Scientist: An arginine on a loop of the target sits beside a patch of leucines and valines. The target is a polymerase nucleotidyl transferase domain-containing protein from Desulfoferula mesophilus: MLESHQVVRASVFGSLARGEESPESDVDLLVDFGPNRKSLFDLQDLQDDLERVLARKVDLVLFNSIKPRLKPKILAEQIPVL

The starting antibody Fv is: VH: QVQLVQSGAEVKKPGSSVKVSCKASGGSIRSHHISWVRQAPGQGLEWMGWIIAILRIRNYAQKFQGRVIITADESSNTAYMELNSLKSEDTAVYYCAKDNFDLLLFLMTGEDDDREIWGQGTMVTVSS VL: DIVLTQTPLSLPVSLGDQASISCRSSQSLVDSKGNNQLHWYLQKPGQSPKLLIYKASNRASGVPDRFSGSGSGTDFTLKISRVEAEDLGVYFCSQDYDIEPITFGAGTKLELK

Structure prediction before any mutation:
């Protein structure tokens, strides 16, 4: 039986959030699984699935794993989608 | 349940452009693939491209690259397909379709929406 | 582009017959998850296409269980166990394994003898 991804919060960041997208822009997506613990393999599976259905590179980042130097910029620019 | 209603039939001259609308009701289409597919008289189906409005991303079939522009207006829950530099071989019925992918449902559950919905089609006739 | 070849192009039947339609892909449609990205549609006269079967073998919501899909890789089959009048029309297979572009078979017309 397939496991659900169980994302509880998601936001777009990067060029899509800034309105600077091009036809080949990556999708930069912040995700939060809440209380649902997920492995790095689970995150990679989600990324692979999204890349197939969106037909472009997807960079998944956990809210808890944003590099400290980037955190103020990313959180200020993010656009919630979930 | 989502329904897709398309704009009416159009007659166009070669070299002109057409913009077909696809208005959704009964639910938001912003997180779905909204695809455009055409069918020439007596012919099969030909995919033109899709858009996901919430991400503002779109893909076009290479055959139509440079001639097609697919857009969406989230506030009116409407997708659009514009085809430029029309030729007689562009005479076809143009369909919009919401496929079974919903980004938000997929993120939450890993499930696809198993309900695919097509608009009624828009006849575009290109003749001199 | 991935080419889908349907056979037959025309399938005359009597009501109550079993019908079988083939779709062959120019390359494997199995993705890394083991899913076959091959779908079946019915287009009735004067109507838009309607999804019948997705991912080779799954019936879409509201589709009667007399419709079944099978196959994997490059060879796929749609079967109708007992043809009813409402089943007449043109059947298309499609693939979204490679979405640049998504492609369709030429269609199989299911019609009365």
């Amino acid at each position: 039986m397939l496991e659900s991804h169980q994302v509880v919060r998601a936001s777009v960041f990067g060029s899509l959030a800034r309105g600077e997208e091009s036809p080949e822009s990556d999708v930069d997506l912040l995700v939060d699984f809440g209380p649902n613990r997920k492995s790095l393999f689970d995150l990679q599976d989600l990324q692979d699935d999204l890349e197939r259905v969106l037909a472009r590179k997807v960079d998944l980042v956990l809210f808890n794993s944003i590099k400290p130097r980037l955190k103020p910029k990313i959180l200020a620019e993010q656009i919630p989608v979930l | 349940q989502v329904q897709l209603v398309q704009s009416g039939a159009e007659v166009k001259k070669p070299g002109s452009s057409v913009k077909v609308s696809c208005k959704a009701s009964g639910g938001s289409i912003r997180s779905h693939h909204i695809s455009w597919v055409r069918q020439a008289p007596g012919q099969g189906l030909e995919w033109m491209g899709w858009i996901i409005a919430i991400l503002r991303i779109r893909n076009y079939a290479q055959k139509f690259q440079g001639r097609v522009i697919i857009t969406a207006d989230e506030s009116s829950n409407t997708a659009y397909m514009e085809l430029n530099s029309l030729k007689s071989e562009d005479t076809a019925v143009y369909y919009c379709a919401k496929d079974n992918f919903d980004l938000l449902l997929f993120l939450m559950t890993g499930e696809d929406d198993d309900r695919e919905i097509w608009g009624q089609g828009t006849m575009v006739t290109v003749s001199s | 582009d991935i080419v889908l070849t349907q056979t037959p192009l025309s399938l005359p039947v009597s009501l109550g017959d079993q019908a079988s339609i083939s779709c062959r892909s120019s390359q494997s449609l199995v993705d890394s998850k083991g899913n076959n990205q091959l779908h079946w549609y019915l287009q009735k006269p004067g109507q838009s296409p309607k999804l019948l079967i997705y991912k080779a073998s799954n019936r879409a919501s509201g589709v009667p269980d007399r419709f079944s899909g099978s196959g994997s890789g490059t060879d796929f089959t749609l079967k109708i166990s007992r043809v009813e009048a409402e089943d007449l029309g043109v059947y298309f297979c499609s693939q979204d394994y490679d979405i640049e572009p998504i492609t369709f078979g030429a269609g199989t017309k299911l019609e009365l003898k």

Colleague: Structures and binding effects here are predictions from evaluating modelled interfaces, not measurements. H: and L: mark the antibody's heavy and light chains, target residues are unprefixed, and numbering is sequential along each chain. The template is the best design so far.

Scientist: What do H:R58Q, H:F106L and H:L107S do?

Colleague: Predicted affinity decreases sharply, with no reliable pose. Originally, the backbone of H:R58 in CDR-H2 hydrogen-bonds to R56. In CDR-H3, H:F106 rests against H5, D49 and L50, and H:L107 against V7, L46 and L50. Serine probably suits that greasy patch poorly, though no swap is isolated.

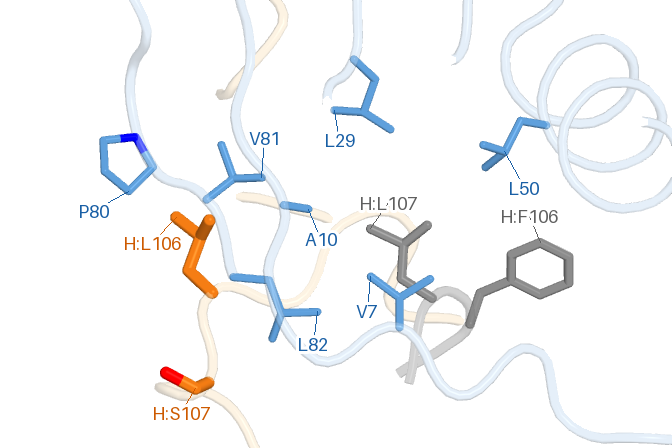
H:L107S and H:F106L overlaid on the template pose near V7 and L50, with old side chains gray, new ones orange and target residues blue. In every panel, a dashed line is a polar contact in that particular model; the text goes by what most predictions agree on, which may be fewer bonds.

Scientist: And H:I57T with H:M108R?

Colleague: That variant is inferior by the score, its placement uncertain. H:I57 nestles among L16, V27, L54 and R56, while H:M108 meets L82. Either swap could cost nonpolar contact.

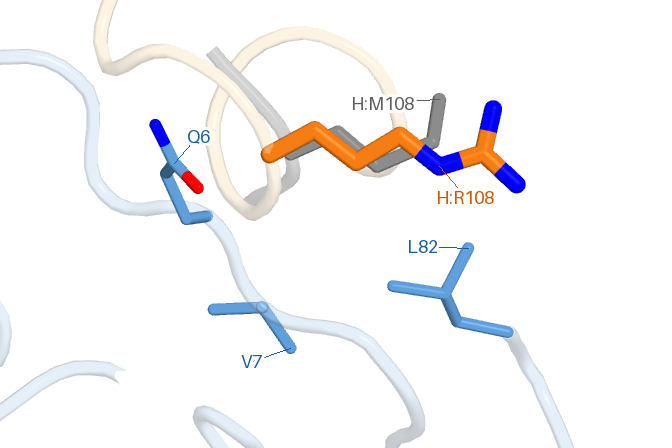
H:M108R beside Q6, V7 and L82.

Scientist: What about H:L55F, H:R56K and H:I57W?

Colleague: Predicted affinity decreases greatly, and no convincing pose emerges. The rings may crowd the area around L54, while lysine may not reproduce H:R56's bonds to E21 and the L16 backbone.

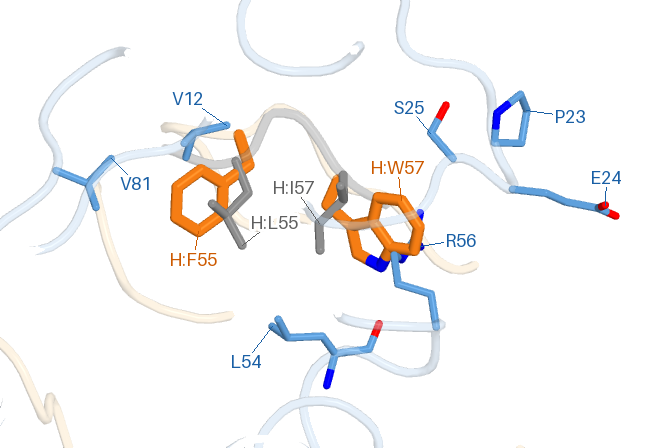
H:I57W and H:L55F overlaid on the template pose near V12, L54 and R56.

Scientist: Suppose the swaps are H:R30E, H:I57Y and H:L107I?

Colleague: The result is far inferior by the score, its contacts unresolved. H:R30 in CDR-H1 only grazes V81, so suspicion falls on the packed positions: tyrosine adds bulk, and isoleucine branches closer to a backbone that pairs with V7.

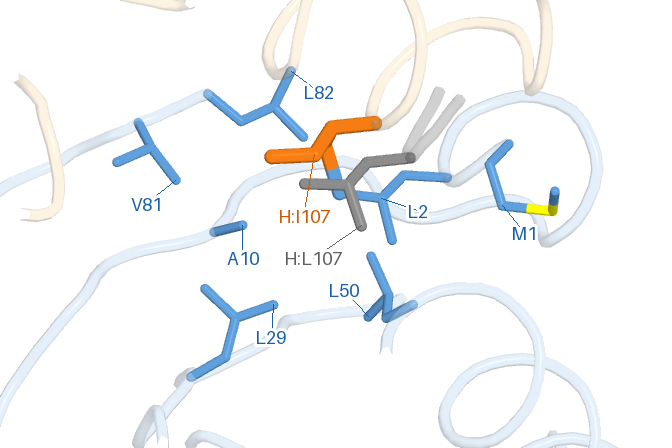
H:L107I near A10, L29 and L50.

Scientist: How do H:R30P, H:I57V and H:L104T fare?

Colleague: Predicted affinity decreases, without a dependable pose. H:R30 and H:L104 merely brush the target's C-terminal strand. Valine may underfill the patch around L16 and V27, or proline may distort its own loop.

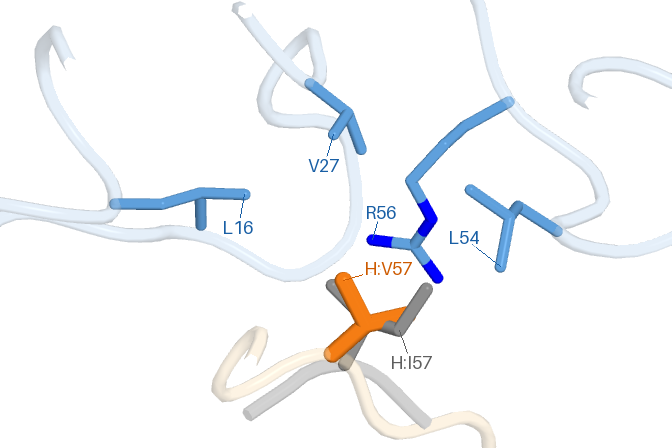
H:I57V among L16, V27, L54 and R56.

Scientist: And H:H33L, H:N59A and H:L107T?

Colleague: By the score, this variant is greatly inferior, and its pose is unsettled. Leucine and alanine cannot supply the side-chain hydrogen bonds from H:H33 to V53's backbone and H:N59 to R56. Threonine also brings polarity to a nonpolar patch.

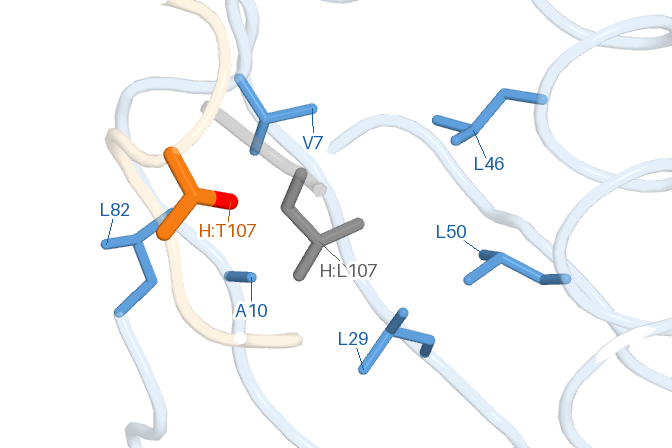
H:L107T overlaid on the template pose near V7, L46 and L50.

Scientist: What follows from H:L55A, H:R56K and H:N59F?

Colleague: A large decrease in predicted affinity, with no trustworthy placement. Alanine probably loses reach toward L54, lysine alters the partner for E21, and phenylalanine cannot keep asparagine's hydrogen bond to R56.

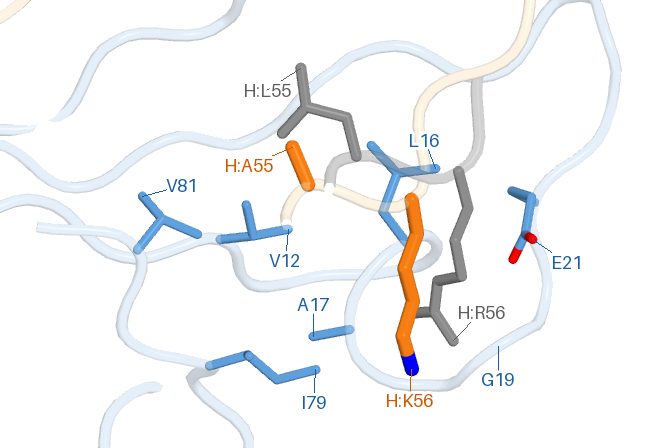
H:R56K and H:L55A near V12, L16 and E21.

Scientist: How about H:R58D, H:F106N and H:M108V?

Colleague: They are far inferior by the score, leaving the new contacts unknown. Asparagine removes the ring lying on L50, valine may fall short of L82, and aspartate reverses a charge. Any could contribute.

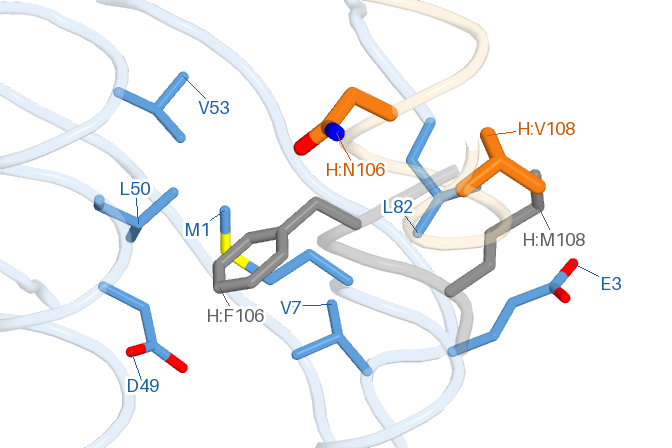
H:M108V and H:F106N near D49, L50 and L82.

Scientist: What about H:F106L, H:T109G and L:E100L?

Colleague: Predicted affinity increases greatly, and this becomes the template. H:L106 keeps the ring's partners, adds L2 and pairs backbones with H5. H:G109's backbone bonds to S4, and L:L100 packs against A55, both previously just grazed. H:L107 loses L46 and L50, and H:M108 its bond to Q6. Smaller residues may let the heavy loop settle along the target's N-terminus, but no swap earns sole credit.

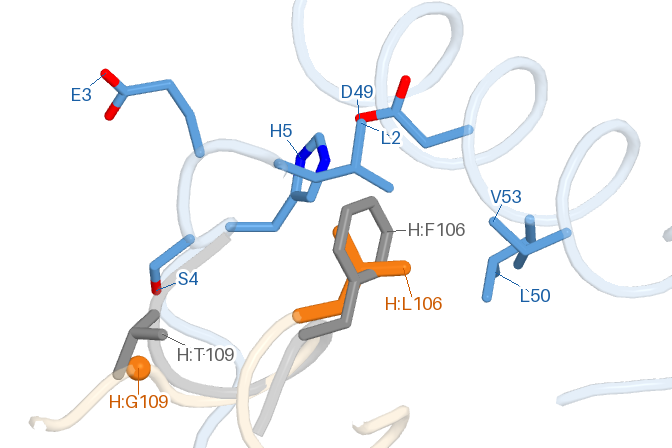
H:F106L and H:T109G near L2, S4 and H5.

Scientist: And H:L55V with H:M108R?

Colleague: The pair is superior by the score and carries forward. H:V55 contacts V12 where leucine met L54. H:R108 retains L82, plausibly through its hydrocarbon stem, and adds a backbone bond to S4. The earlier loss with this arginine may therefore reflect H:I57T or the different template.

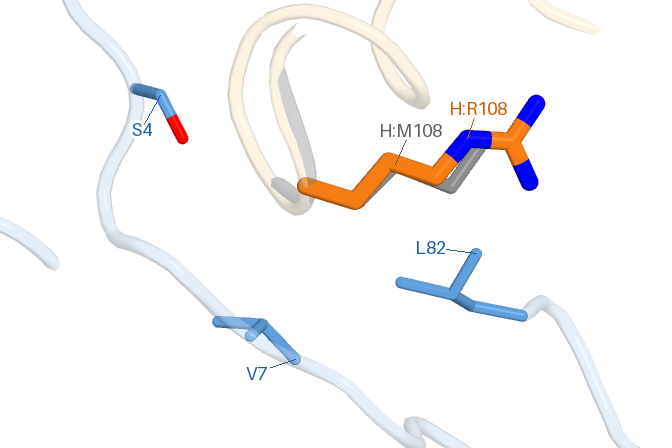
H:M108R beside S4, V7 and L82.

Scientist: What happens with H:R30K and H:I54P?

Colleague: Predicted affinity decreases steeply, and the pose becomes uncertain. Lysine preserves a peripheral charge, so proline is the likelier cause, perhaps bending the loop that holds H:I54 against V81.

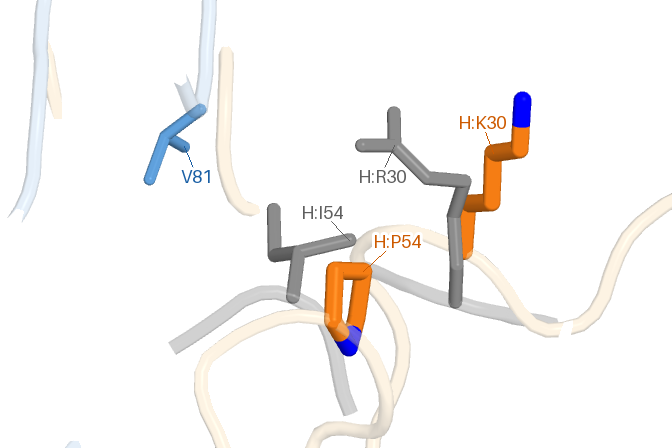
H:I54P and H:R30K overlaid on the template pose near V81.

Scientist: What do H:L106G and L:D31N bring?

Colleague: Predicted affinity decreases markedly, and the antibody shifts on the target. H:L106 lies against H5 and D49 and pairs backbones with H5, whereas glycine only skims M1. H:L107 loses its backbone bonds to Q6 and V7, and H:L104 leaves L82. New backbone bonds from H:D102 and H:L103 to the target's first residues apparently do not compensate. Neither L:D31 nor L:N31 holds a stable contact in this comparison, so the missing leucine side chain is the more probable cause.

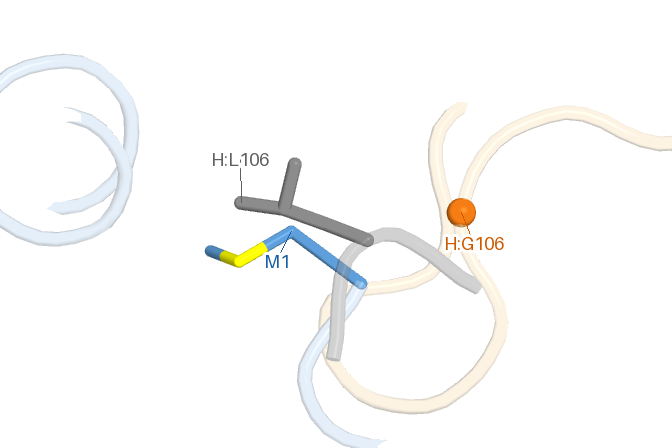
H:L106G near M1, with the template antibody overlaid on the variant's pose.

Scientist: And H:I52R with H:L106F?

Colleague: That is much inferior by the score, with no clear placement. Arginine puts bulk and charge where H:I52 skims V53 and L54. Restoring phenylalanine might also disturb the backbone pairing with H5.

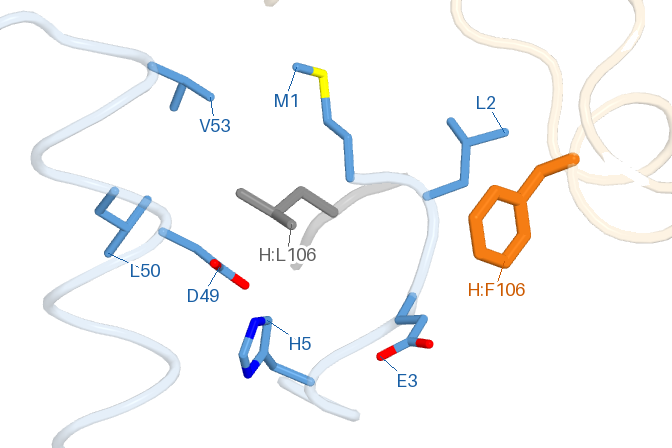
H:L106F overlaid on the template pose near H5 and D49.

Scientist: How does a variant with H:A53S, H:I54L and L:I99R compare?

Colleague: Predicted affinity increases, so all three swaps enter the template. H:S53, like the alanine, has no lasting target contact, and H:L54 keeps V81. In CDR-L3, L:R99 rests on V53 where isoleucine met A55. Elsewhere, L:K33 gains a salt bridge to E3, while H:I57 loses L54. The light chain may sit more favorably, but the swaps' separate contributions are unknown.

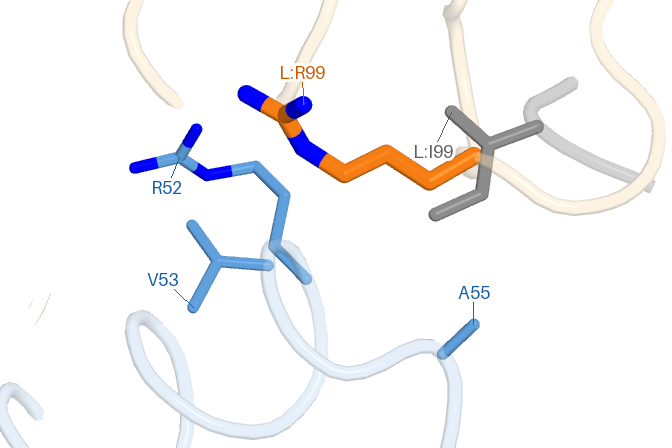
L:I99R beside R52, V53 and A55.

Scientist: And L:D31I, L:D98E and L:L100I?

Colleague: Predicted affinity is essentially unchanged, and the template stays. L:I31 leans on R52 in place of aspartate's salt bridge, L:E98 still only brushes R52 and A55, and L:I100 sits more firmly on A55. H:W50 also gains A55, and the backbones of H:L107 and L:Y97 bond to H5 and R52 respectively, but L:K33 loses E3. The gains and losses may cancel.

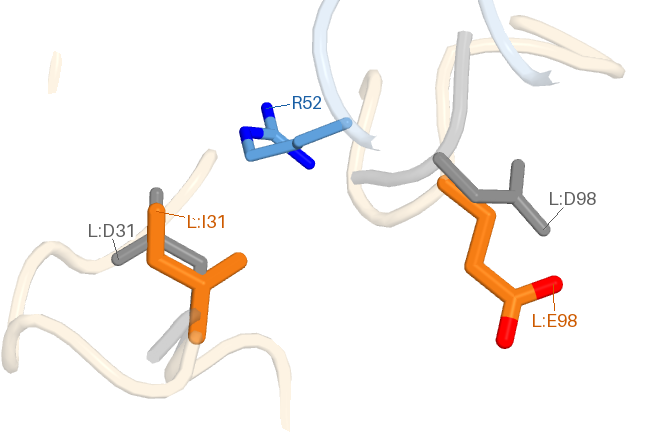
L:D31I and L:D98E beside R52.

Scientist: Which design is best overall?

Colleague: The one carrying H:A53S, H:I54L, H:L55V, H:F106L, H:M108R, H:T109G, L:I99R and L:E100L. It is far superior to the start by the score, with a confidently modelled interface: VH: QVQLVQSGAEVKKPGSSVKVSCKASGGSIRSHHISWVRQAPGQGLEWMGWIISLVRIRNYAQKFQGRVIITADESSNTAYMELNSLKSEDTAVYYCAKDNFDLLLLLRGGEDDDREIWGQGTMVTVSS VL: DIVLTQTPLSLPVSLGDQASISCRSSQSLVDSKGNNQLHWYLQKPGQSPKLLIYKASNRASGVPDRFSGSGSGTDFTLKISRVEAEDLGVYFCSQDYDRLPITFGAGTKLELK

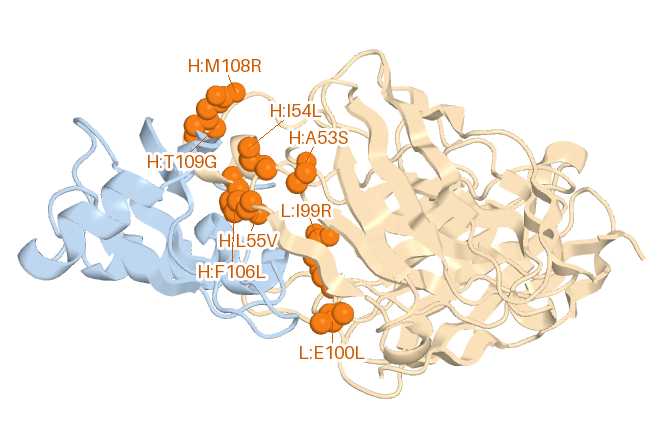
The whole final complex, with the target pale blue, the antibody pale orange and side chains that differ from the start as orange spheres.

Scientist: So what does this target want from a binder?

Colleague: The predictions favor a CDR-H3 that runs along the target's N-terminal loop, its backbone bonding from S4 to V7. That goes with leucines at H:106 and H:107, a long side chain reaching L82 at H:108, and glycine at H:109. In CDR-H2, they favor medium aliphatic residues: H:L54 on V81, H:V55 on V12 and L54, and H:I57 among L16, V27 and R56. Polar partners surround this core, with H:H33 bonding to V53's backbone, H:N59 to R56, L:D31 to R52, and L:K33 to E3 and D49.

Because the swaps come in groups, the cautions are inferences. The predictions disfavor replacing H:I57 or H:L107, placing glycine or asparagine at H:106, bringing extra rings or proline into CDR-H2, and removing the hydrogen-bonding side chains at H:33 and H:59.